Fitting a minibinder to a winged helix-turn-helix domain

How can a small protein cover an oily surface that is ringed with charges? The target, a winged helix-turn-helix domain-containing protein from Streptomyces gardneri, presents tryptophan, tyrosine, leucine and valine side chains beside arginines, a lysine and aspartates. Burying nonpolar groups generally pays, while taking water away from an unpaired charge is costly.

The target sequence, possibly one domain of the protein: VAPAVRVARTRRLVGRAPCTHRAPYPGGPGAPPGPLLFGDLSLDPAALEVRRGGKRVALAPTELRLLLEFAAHPGIVLDRQTLLRNVWDYGWDGDTRVVDLCVQRLRKKIGAERVETVRGFGYKWKR

The starting 63-residue minibinder: DEEKKEFMKKMYKKYAGEPRIAKLLEFLIDVVEDEEGDVSIDFTFEIFLSIIRDFLRHLAANQ

Predicted starting complex, target first:
């Protein structure tokens, strides 16, 4: 996937290594970005649209960023500090309970089965 | 509970020009304003206060 953060931040190119075949796009290079599909959930990063069972799901901006972060790292456990930093641009140690709150709200909107709590470590996208 | 919501809005306005925490504070206000939400206002308020405290501590440590 080319998450909006990744694309907009082309700062990943600061390393100046030629972008390699390992770009984390669910759609391959050269293909137009299409919706990401996870069962009955459709996520369109370009349109910032989420649908569940064909019905549009309204997400707060940070809830959408959280979903995009999970979709960019399928199957990877993301710890709370990482999520706090990437979703809210938070740069210091502090209360990470806001992450739990946002995950709870996201779960209600897209289905609790999609985000797994890994006790003591963080959260994982269960696609 | 309305007093806590009003305090949160006042503090958000005070920190709205601070991009380092504005998103966090805005999100928490959205949580307490959500009529369909079942998250405790008291719990959300606690987080709100702790975020401001952590930010002020961060500023003090880095000045």
């Amino acid at each position: 996937v080319a998450p909006a953060v990744r694309v907009a931040r082309t700062r990943r190119l600061v390393g100046r290594a030629p972008c390699t075949h390992r770009a984390p796009y669910p759609g391959g290079p050269g293909a137009p970005p299409g919706p990401l599909l996870f069962g009955d959930l459709s996520l369109d990063p370009a349109a910032l649209e989420v649908r569940r069972g064909g019905k549009r799901v309204a997400l707060a901006p940070t809830e959408l960023r959280l979903l995009l972060e999970f979709a960019a790292h399928p199957g990877i456990v993301l710890d709370r500090q990482t999520l706090l930093r990437n979703v809210w641009d938070y740069g210091w140690d502090g209360d990470t309970r806001v992450v739990d709150l946002c995950v709870q709200r996201l779960r209600k909107k897209i289905g609790a089965e999609r985000v797994e709590t890994v006790r003591g470590f963080g959260y994982k996208w269960k696609r | 509970d309305e007093e806590k919501k009003e305090f949160m809005k006042k503090m958000y306005k005070k920190y709205a020009g601070e991009p380092r925490i504005a998103k966090l504070l805005e999100f928490l206000i959205d949580v307490v304003e959500d009529e369909e939400g079942d998250v405790s206002i008291d719990f959300t308020f606690e987080i709100f206060l702790s975020i401001i405290r952590d930010f002020l501590r961060h500023l003090a440590a880095n000045q």

The binder meets the target with its second and third helices and nearby loops. Binder residues discussed here are numbered 58 or lower, and target residues 60 or higher. Each variant is built from and compared with the reference, the best design up to that point. All structures and outcomes here are computed predictions, not measurements.

1. What do Thr44Asn, Ile47Phe and His58Asn do to the starting design? Prediction: a large loss. In helix 3, Ile47 rests against the target's Arg97 and Leu101, whereas phenylalanine meets Asp95 and Val98. The binder also loses Ser50's hydrogen bond to Asp95 and Asp38's salt bridge to Lys108. Both asparagines keep their predecessors' contacts, so the bulky ring is a plausible, unproven cause.

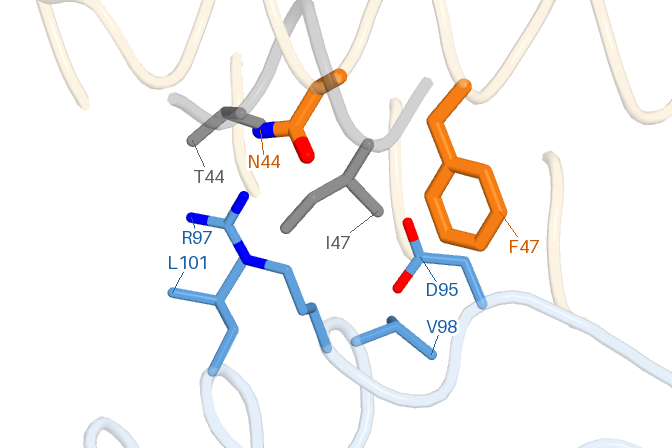
Ile47Phe and Thr44Asn near Asp95, Arg97, Val98 and Leu101, with old side chains gray, new ones orange and target residues blue. The close-ups each come from a single predicted structure, whose polar contacts are dashed; the discussion ignores those that don't recur across predictions.

2. How do Ile47Trp, Ser50Gln and Phe55Leu fare in helix 3? Prediction: the combination is computed to be unfavorable. Trp47 keeps the target's Arg97 but trades Leu101 for Val98, and Leu55 still touches Trp92. Gln50 gives up serine's hydrogen bond to Asp95, while binder Asp54 loses its bond to that residue's backbone. Larger side chains may be disturbing this polar attachment.

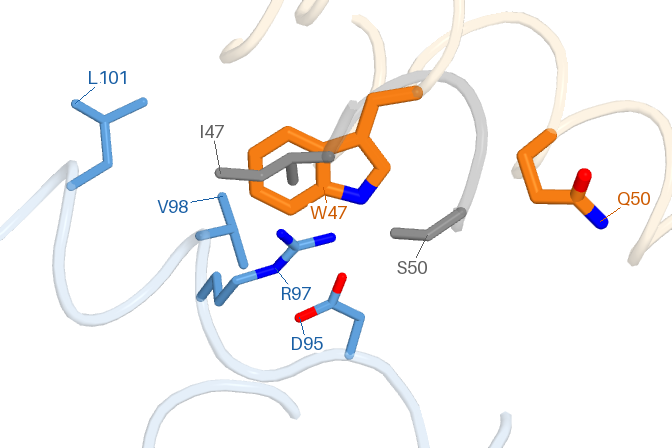
Ile47Trp and Ser50Gln beside target Asp95, Arg97, Val98 and Leu101.

3. What follows from Phe27Lys with Val39Asn? Prediction: the pair is predicted to impair binding greatly. From helix 2, Phe27 spans the target's Trp88, Val98, Leu101, Cys102 and Arg105. Lysine keeps Cys102 and pairs with Glu63, but brings its positive charge close to Arg105. In the loop, Asn39 only grazes Leu101, which valine covers. One salt bridge seems poor compensation for so much nonpolar packing.

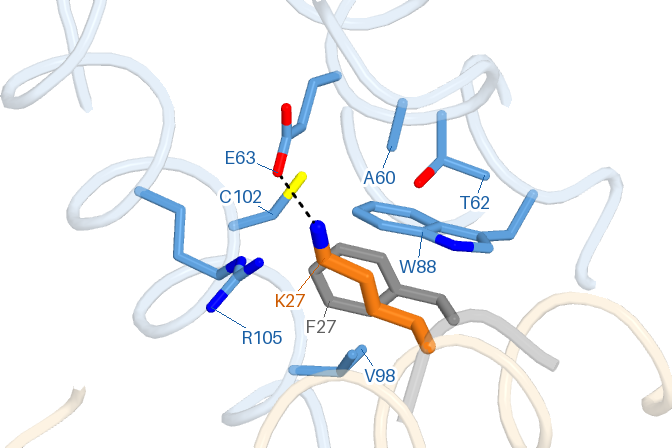
Phe27Lys among target residues including Glu63, Trp88, Val98, Cys102 and Arg105.

4. What is the effect of Arg20Gln and Ile47Leu? Prediction: essentially no change, so the reference stays. Loop residue Gln20 lies against the target's Trp92, as arginine does. Leu47 retains Arg97 and exchanges Leu101 for Asp95 and Val98, suggesting that an aliphatic side chain of the same size can shift its contacts here at little cost.

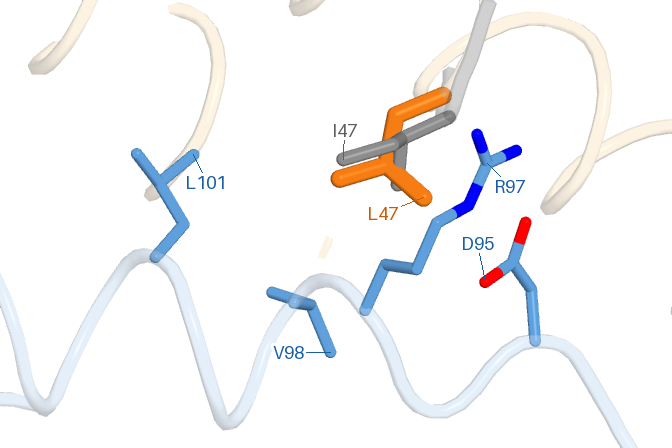
Ile47Leu with target Asp95, Arg97, Val98 and Leu101.

5. What happens with Asp1Gly, Glu2Gly and His58Arg? Prediction: a gain, and all three enter the reference. Near the end of helix 3, Arg58 preserves histidine's contact with the target's Trp92 and adds a hydrogen bond to the Asp93 backbone. Neither glycine has a lasting target contact. Binder Ile21 leaves Trp92, and Asp54 loses its backbone bond to Asp95. Arginine's reach may help, although its contribution is not isolated.

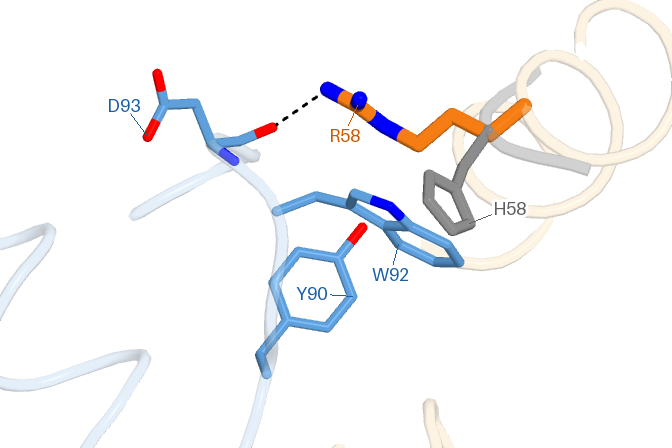
His58Arg beside target Tyr90, Trp92 and Asp93.

6. What if Val31Ala accompanies the reversal Arg58His? Prediction: binding is computed to be about the same, and neither is kept. Ala31 in helix 2 still touches the target's Arg105. His58 loses the bond to Asp93, but binder Ile21 and Asp54 recover their earlier contacts. These arrangements may be nearly equivalent, which cautions against crediting arginine alone for the previous gain.

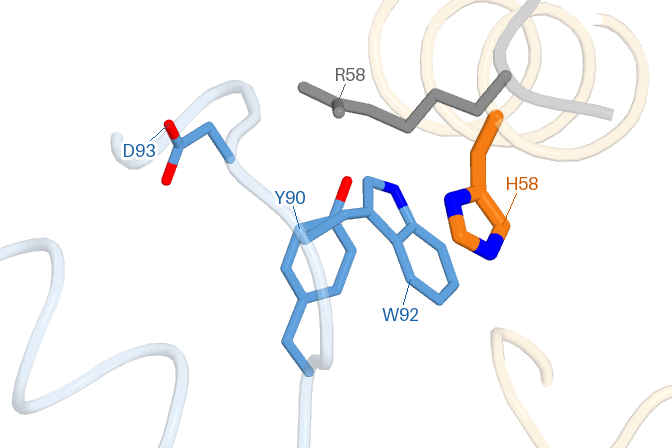
Arg58His beside target Tyr90, Trp92 and Asp93.

7. How does the binder respond to Arg20Gln, Leu24Phe and Ile47Ala? Prediction: a large loss, with no reliable placement on the target. In the reference, Leu24 of helix 2 sits among target Trp88, Tyr90 and Val98, while Arg20 meets Trp92 and Ile47 meets Arg97. Since Arg20Gln is tolerated in variant 4, crowding at 24 or lost packing at 47 seems likelier, but there are no dependable new contacts to check.

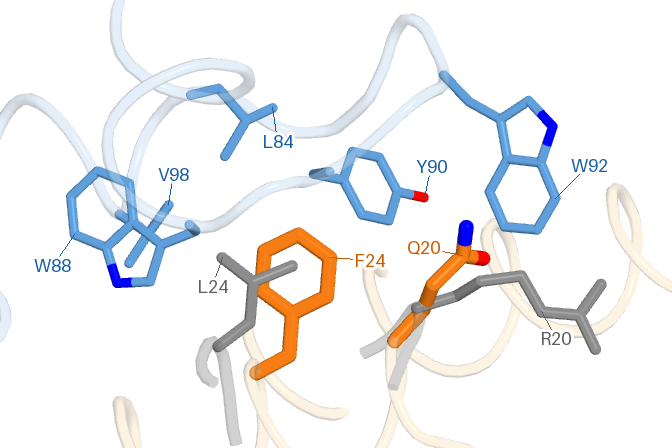
Leu24Phe and Arg20Gln, overlaid on the reference pose, near target Leu84, Trp88, Tyr90, Trp92 and Val98.

8. What comes of Gly37Glu and Phe43Tyr? Prediction: the pair is computed to be favorable and is carried forward. Where glycine offers no contact, Glu37 reaches from the loop to form salt bridges with the target's Arg105 and Lys108. Tyr43 in helix 3 lies against Arg97, like phenylalanine. An acid suits this basic patch, though the tyrosine may share the credit.

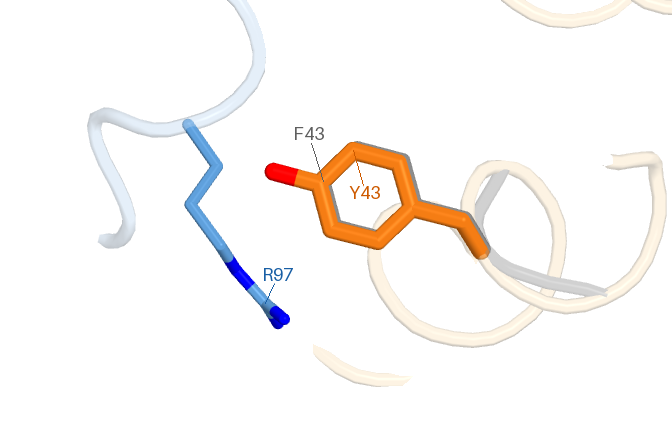
Phe43Tyr next to target Arg97.

9. Where do Ile47Tyr and Phe55Trp lead? Prediction: they are expected to impair binding severely. Tyr47 only skims the target's Arg97, against which isoleucine rests. Residue 55 leaves Trp92 for Leu84, Tyr90 and Val98 and bonds to the Asp95 backbone. Meanwhile binder Glu37, Asp38 and Val39 lose their holds on Arg105, Lys108 and Leu101, respectively. Accommodating the larger rings apparently displaces the loop.

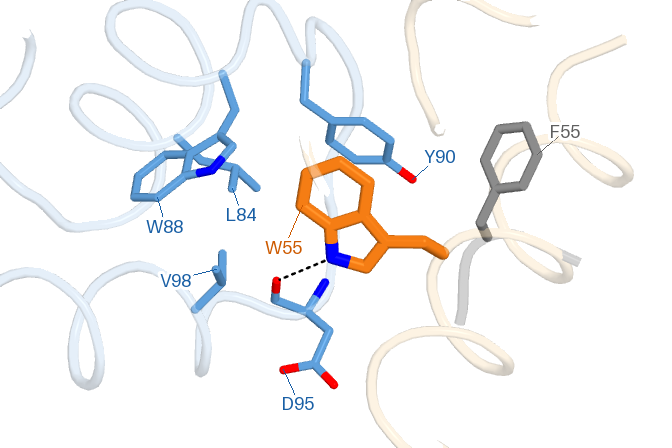
Phe55Trp near target Leu84, Trp88, Tyr90, Asp95 and Val98, with the old binder overlaid on the new pose.

10. What do Glu37Asp, Val39Gly and Arg58His change? Prediction: little overall, and the reference stands. The binder's loop gives up salt bridges to the target's Arg105 and Lys108 and its contact with Leu101, and His58 lacks the bond to Asp93. New contacts from binder Leu28 to Val98 and Ile51 to Asp95 may compensate. The lost interactions appear dispensable in this setting.

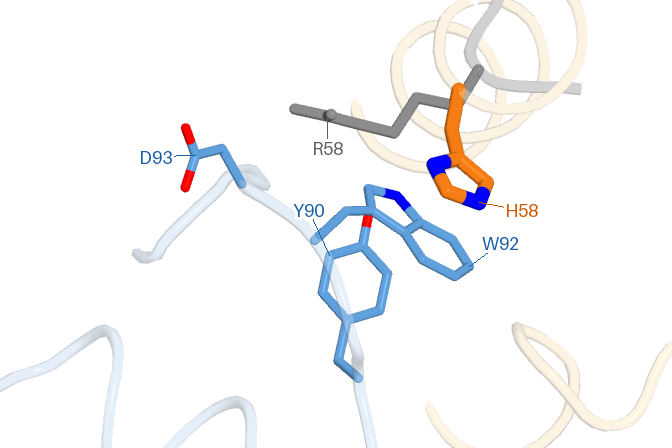
Arg58His with target Tyr90, Trp92 and Asp93.

11. How does Val39Asp with Ile47Phe compare? Prediction: it is computed to be strongly unfavorable. Asp39 abandons the target's Leu101, and residue 47 moves there from Arg97. Binder Tyr43 loses Arg97, Glu37 loses Arg105, and Ser50 switches its hydrogen bond from Asp95 to Arg97. Because variant 10 tolerates losing Val39, the ring or the added charge is the likelier cause.

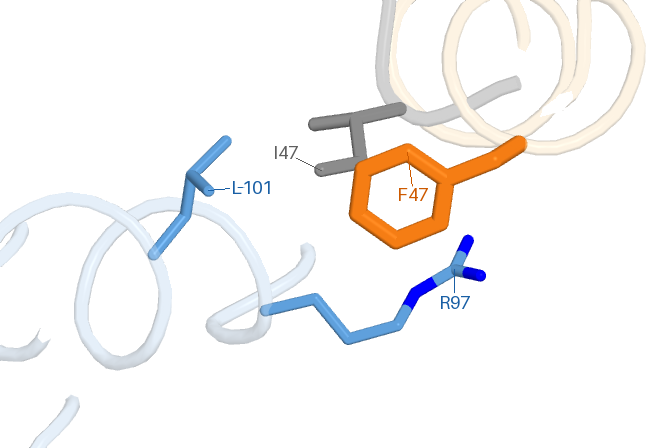
Ile47Phe near target Arg97 and Leu101, with the old binder superimposed on the new pose.

12. What results from Val31Glu and Phe55Leu? Prediction: a large loss. Val31 lies against the target's Leu101 and Arg105; glutamate forms a salt bridge with Arg105 but drops Leu101. Leu55 keeps Trp92, without an aromatic face to offer it. A charge beside the hydrophobic patch may cost more than the bridge returns, though the two substitutions cannot be separated.

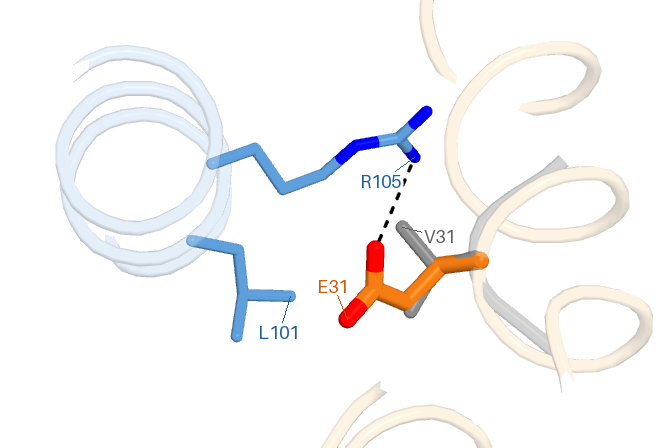
Val31Glu beside target Leu101 and Arg105, with the old binder placed on the new pose.

13. What about Glu37Ala, Asp54Thr and Arg58Glu? Prediction: together they are predicted to impair binding. Ala37 cannot form salt bridges with the target's Arg105 and Lys108, and Thr54 loses the hydrogen bond that aspartate makes to Tyr90 in this reference. Glu58 stays on Trp92 but no longer bonds to the Asp93 backbone. Removing polar links at both ends of the interface probably adds up.

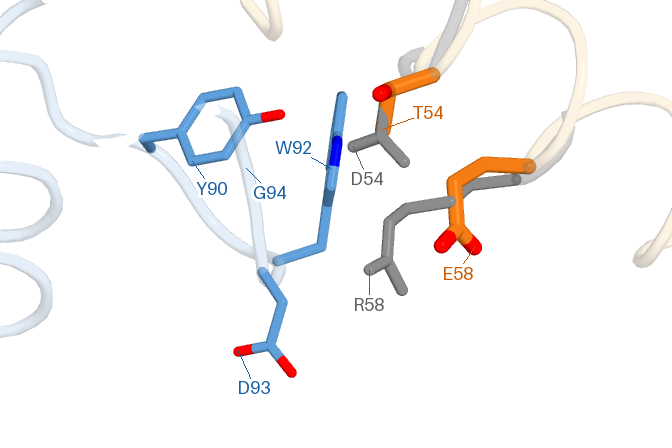
Asp54Thr and Arg58Glu along target Tyr90, Trp92, Asp93 and Gly94.

14. How do Asp34Phe, Glu37Lys and Arg58Ser affect the interface? Prediction: the computed effect is very unfavorable. None of the new side chains holds a target contact. The loop's bridges from 34 and 37 vanish, as do residue 58's links to target Trp92 and Asp93, although binder Asp30 picks up Arg105. Removing two acids and adding a lysine plausibly mismatches the basic patch.

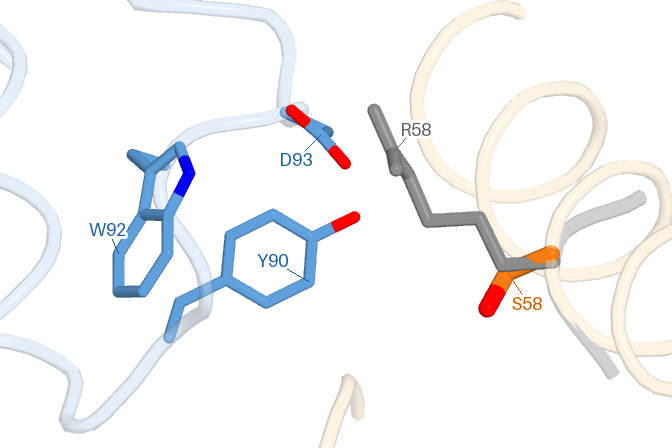
Arg58Ser near target Tyr90, Trp92 and Asp93.

15. What happens when Phe27Leu is paired with Phe55Leu? Prediction: a loss. Leu27 retains the target's Trp88, Val98 and Cys102 but no longer reaches Leu101 or Arg105, while Leu55 remains on Trp92. Both positions stay nonpolar, so the size or flatness of a ring probably matters at one or both.

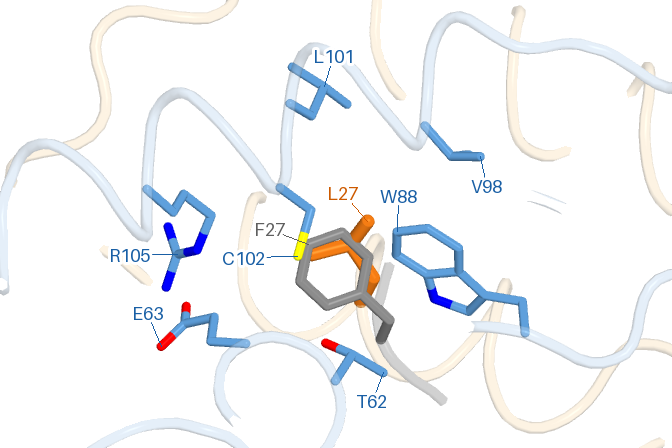
Phe27Leu among target residues including Trp88, Val98, Leu101, Cys102 and Arg105.

16. What do Leu24Tyr and Leu28Phe do in helix 2? Prediction: they are computed to be unfavorable. Tyr24 adds the target's Leu84 to leucine's partners, and Phe28 turns a glancing touch on Val98 into firm contact. However, binder Phe27 loses Trp88. The added bulk may gain its contacts at the expense of a well-placed neighbor.

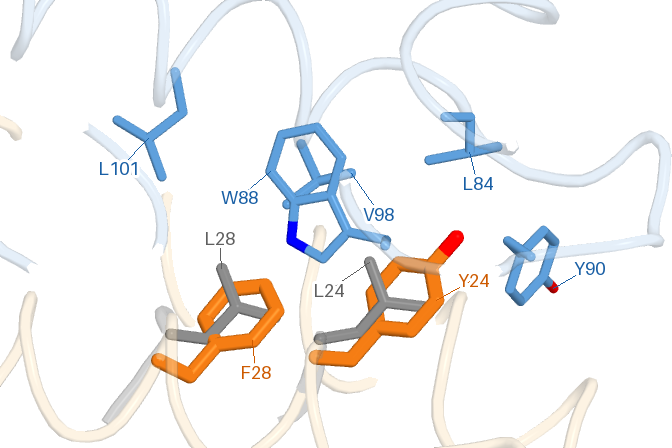
Leu24Tyr and Leu28Phe with target Leu84, Trp88, Tyr90, Val98 and Leu101.

17. How do Glu18Asp and Ile51Thr fare? Prediction: they are expected to improve binding, and both join the reference. Loop residue 18 has no lasting target contact in either form. In helix 3, Thr51 brushes the target's Asp95 and Val98, where isoleucine has no regular partner. Binder Leu28 settles onto Val98 and Ile21 leaves Tyr90. These small shifts do not clearly explain the gain.

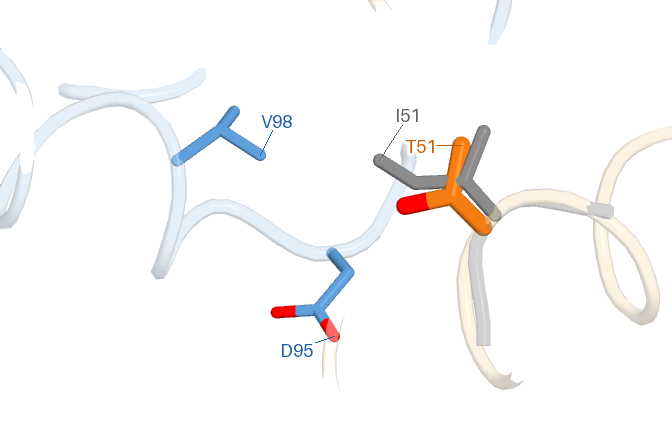
Ile51Thr near target Asp95 and Val98.

18. What is the outcome of Leu24Ile and Thr44Val? Prediction: no appreciable difference, so neither is adopted. Ile24 meets the same target residues as leucine does here: Leu84, Trp88, Tyr90 and Val98. Val44, like threonine, scarcely reaches Leu101. Both substitutions roughly conserve volume, which probably preserves the fit.

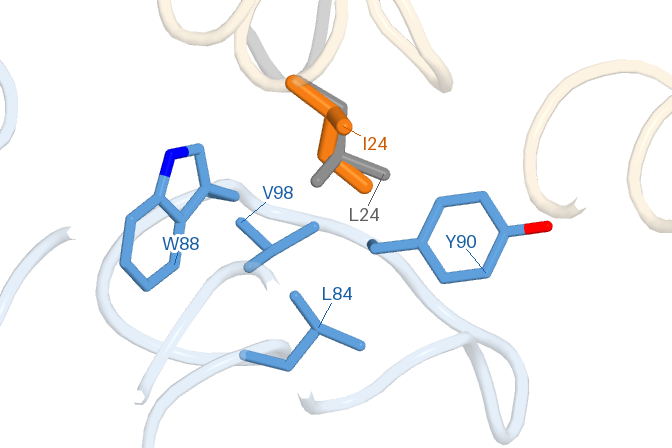
Leu24Ile among target Leu84, Trp88, Tyr90 and Val98.

The best design overall is variant 17, which carries Asp1Gly, Glu2Gly, Glu18Asp, Gly37Glu, Phe43Tyr, Ile51Thr and His58Arg. It shows a large predicted gain over the start, and its interface is modelled with confidence.

Its sequence: GGEKKEFMKKMYKKYAGDPRIAKLLEFLIDVVEDEEEDVSIDYTFEIFLSTIRDFLRRLAANQ

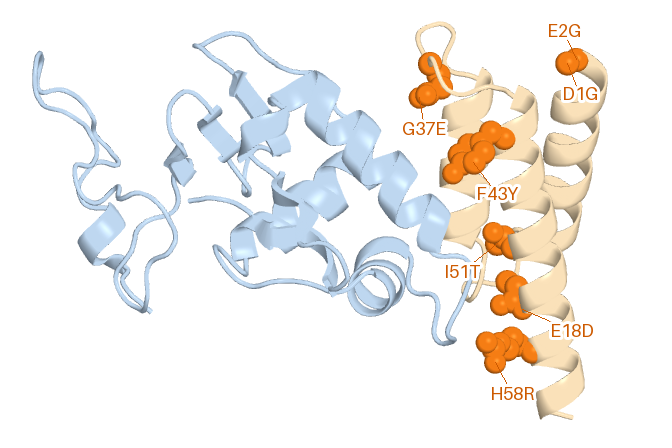
The whole final complex, with the target pale blue, the binder pale orange and side chains that differ from the start as orange spheres.

What, then, does this target want from a binder? Every variant combines substitutions, so preferences at single positions are inferences. The predictions favor a closely fitted nonpolar face on helix 2: phenylalanine at 27 spanning the target's Trp88, Val98, Leu101 and Cys102, leucine or isoleucine at 24, leucine at 28, and valine or alanine at 31. On helix 3 they favor isoleucine or leucine at 47 and tyrosine at 43 against target Arg97, threonine at 51, and phenylalanine at 55 against Trp92.

Around that core, they favor complementary polar groups. Acids at binder positions 34, 37 and 38 face the target's Arg105 and Lys108, though not every bridge is needed. Binder Lys23 pairs with Asp89, Ser50 and Asp54 hydrogen-bond to Asp95 and Tyr90, and arginine or histidine at 58 covers Trp92.

The predictions weigh against aromatic rings at 24 or 47, charges at 27 or 31, replacing Phe55 with leucine or tryptophan, and stripping several polar links at once. A larger side chain that gains local contacts can still bring a predicted loss when other parts of the binder lose theirs.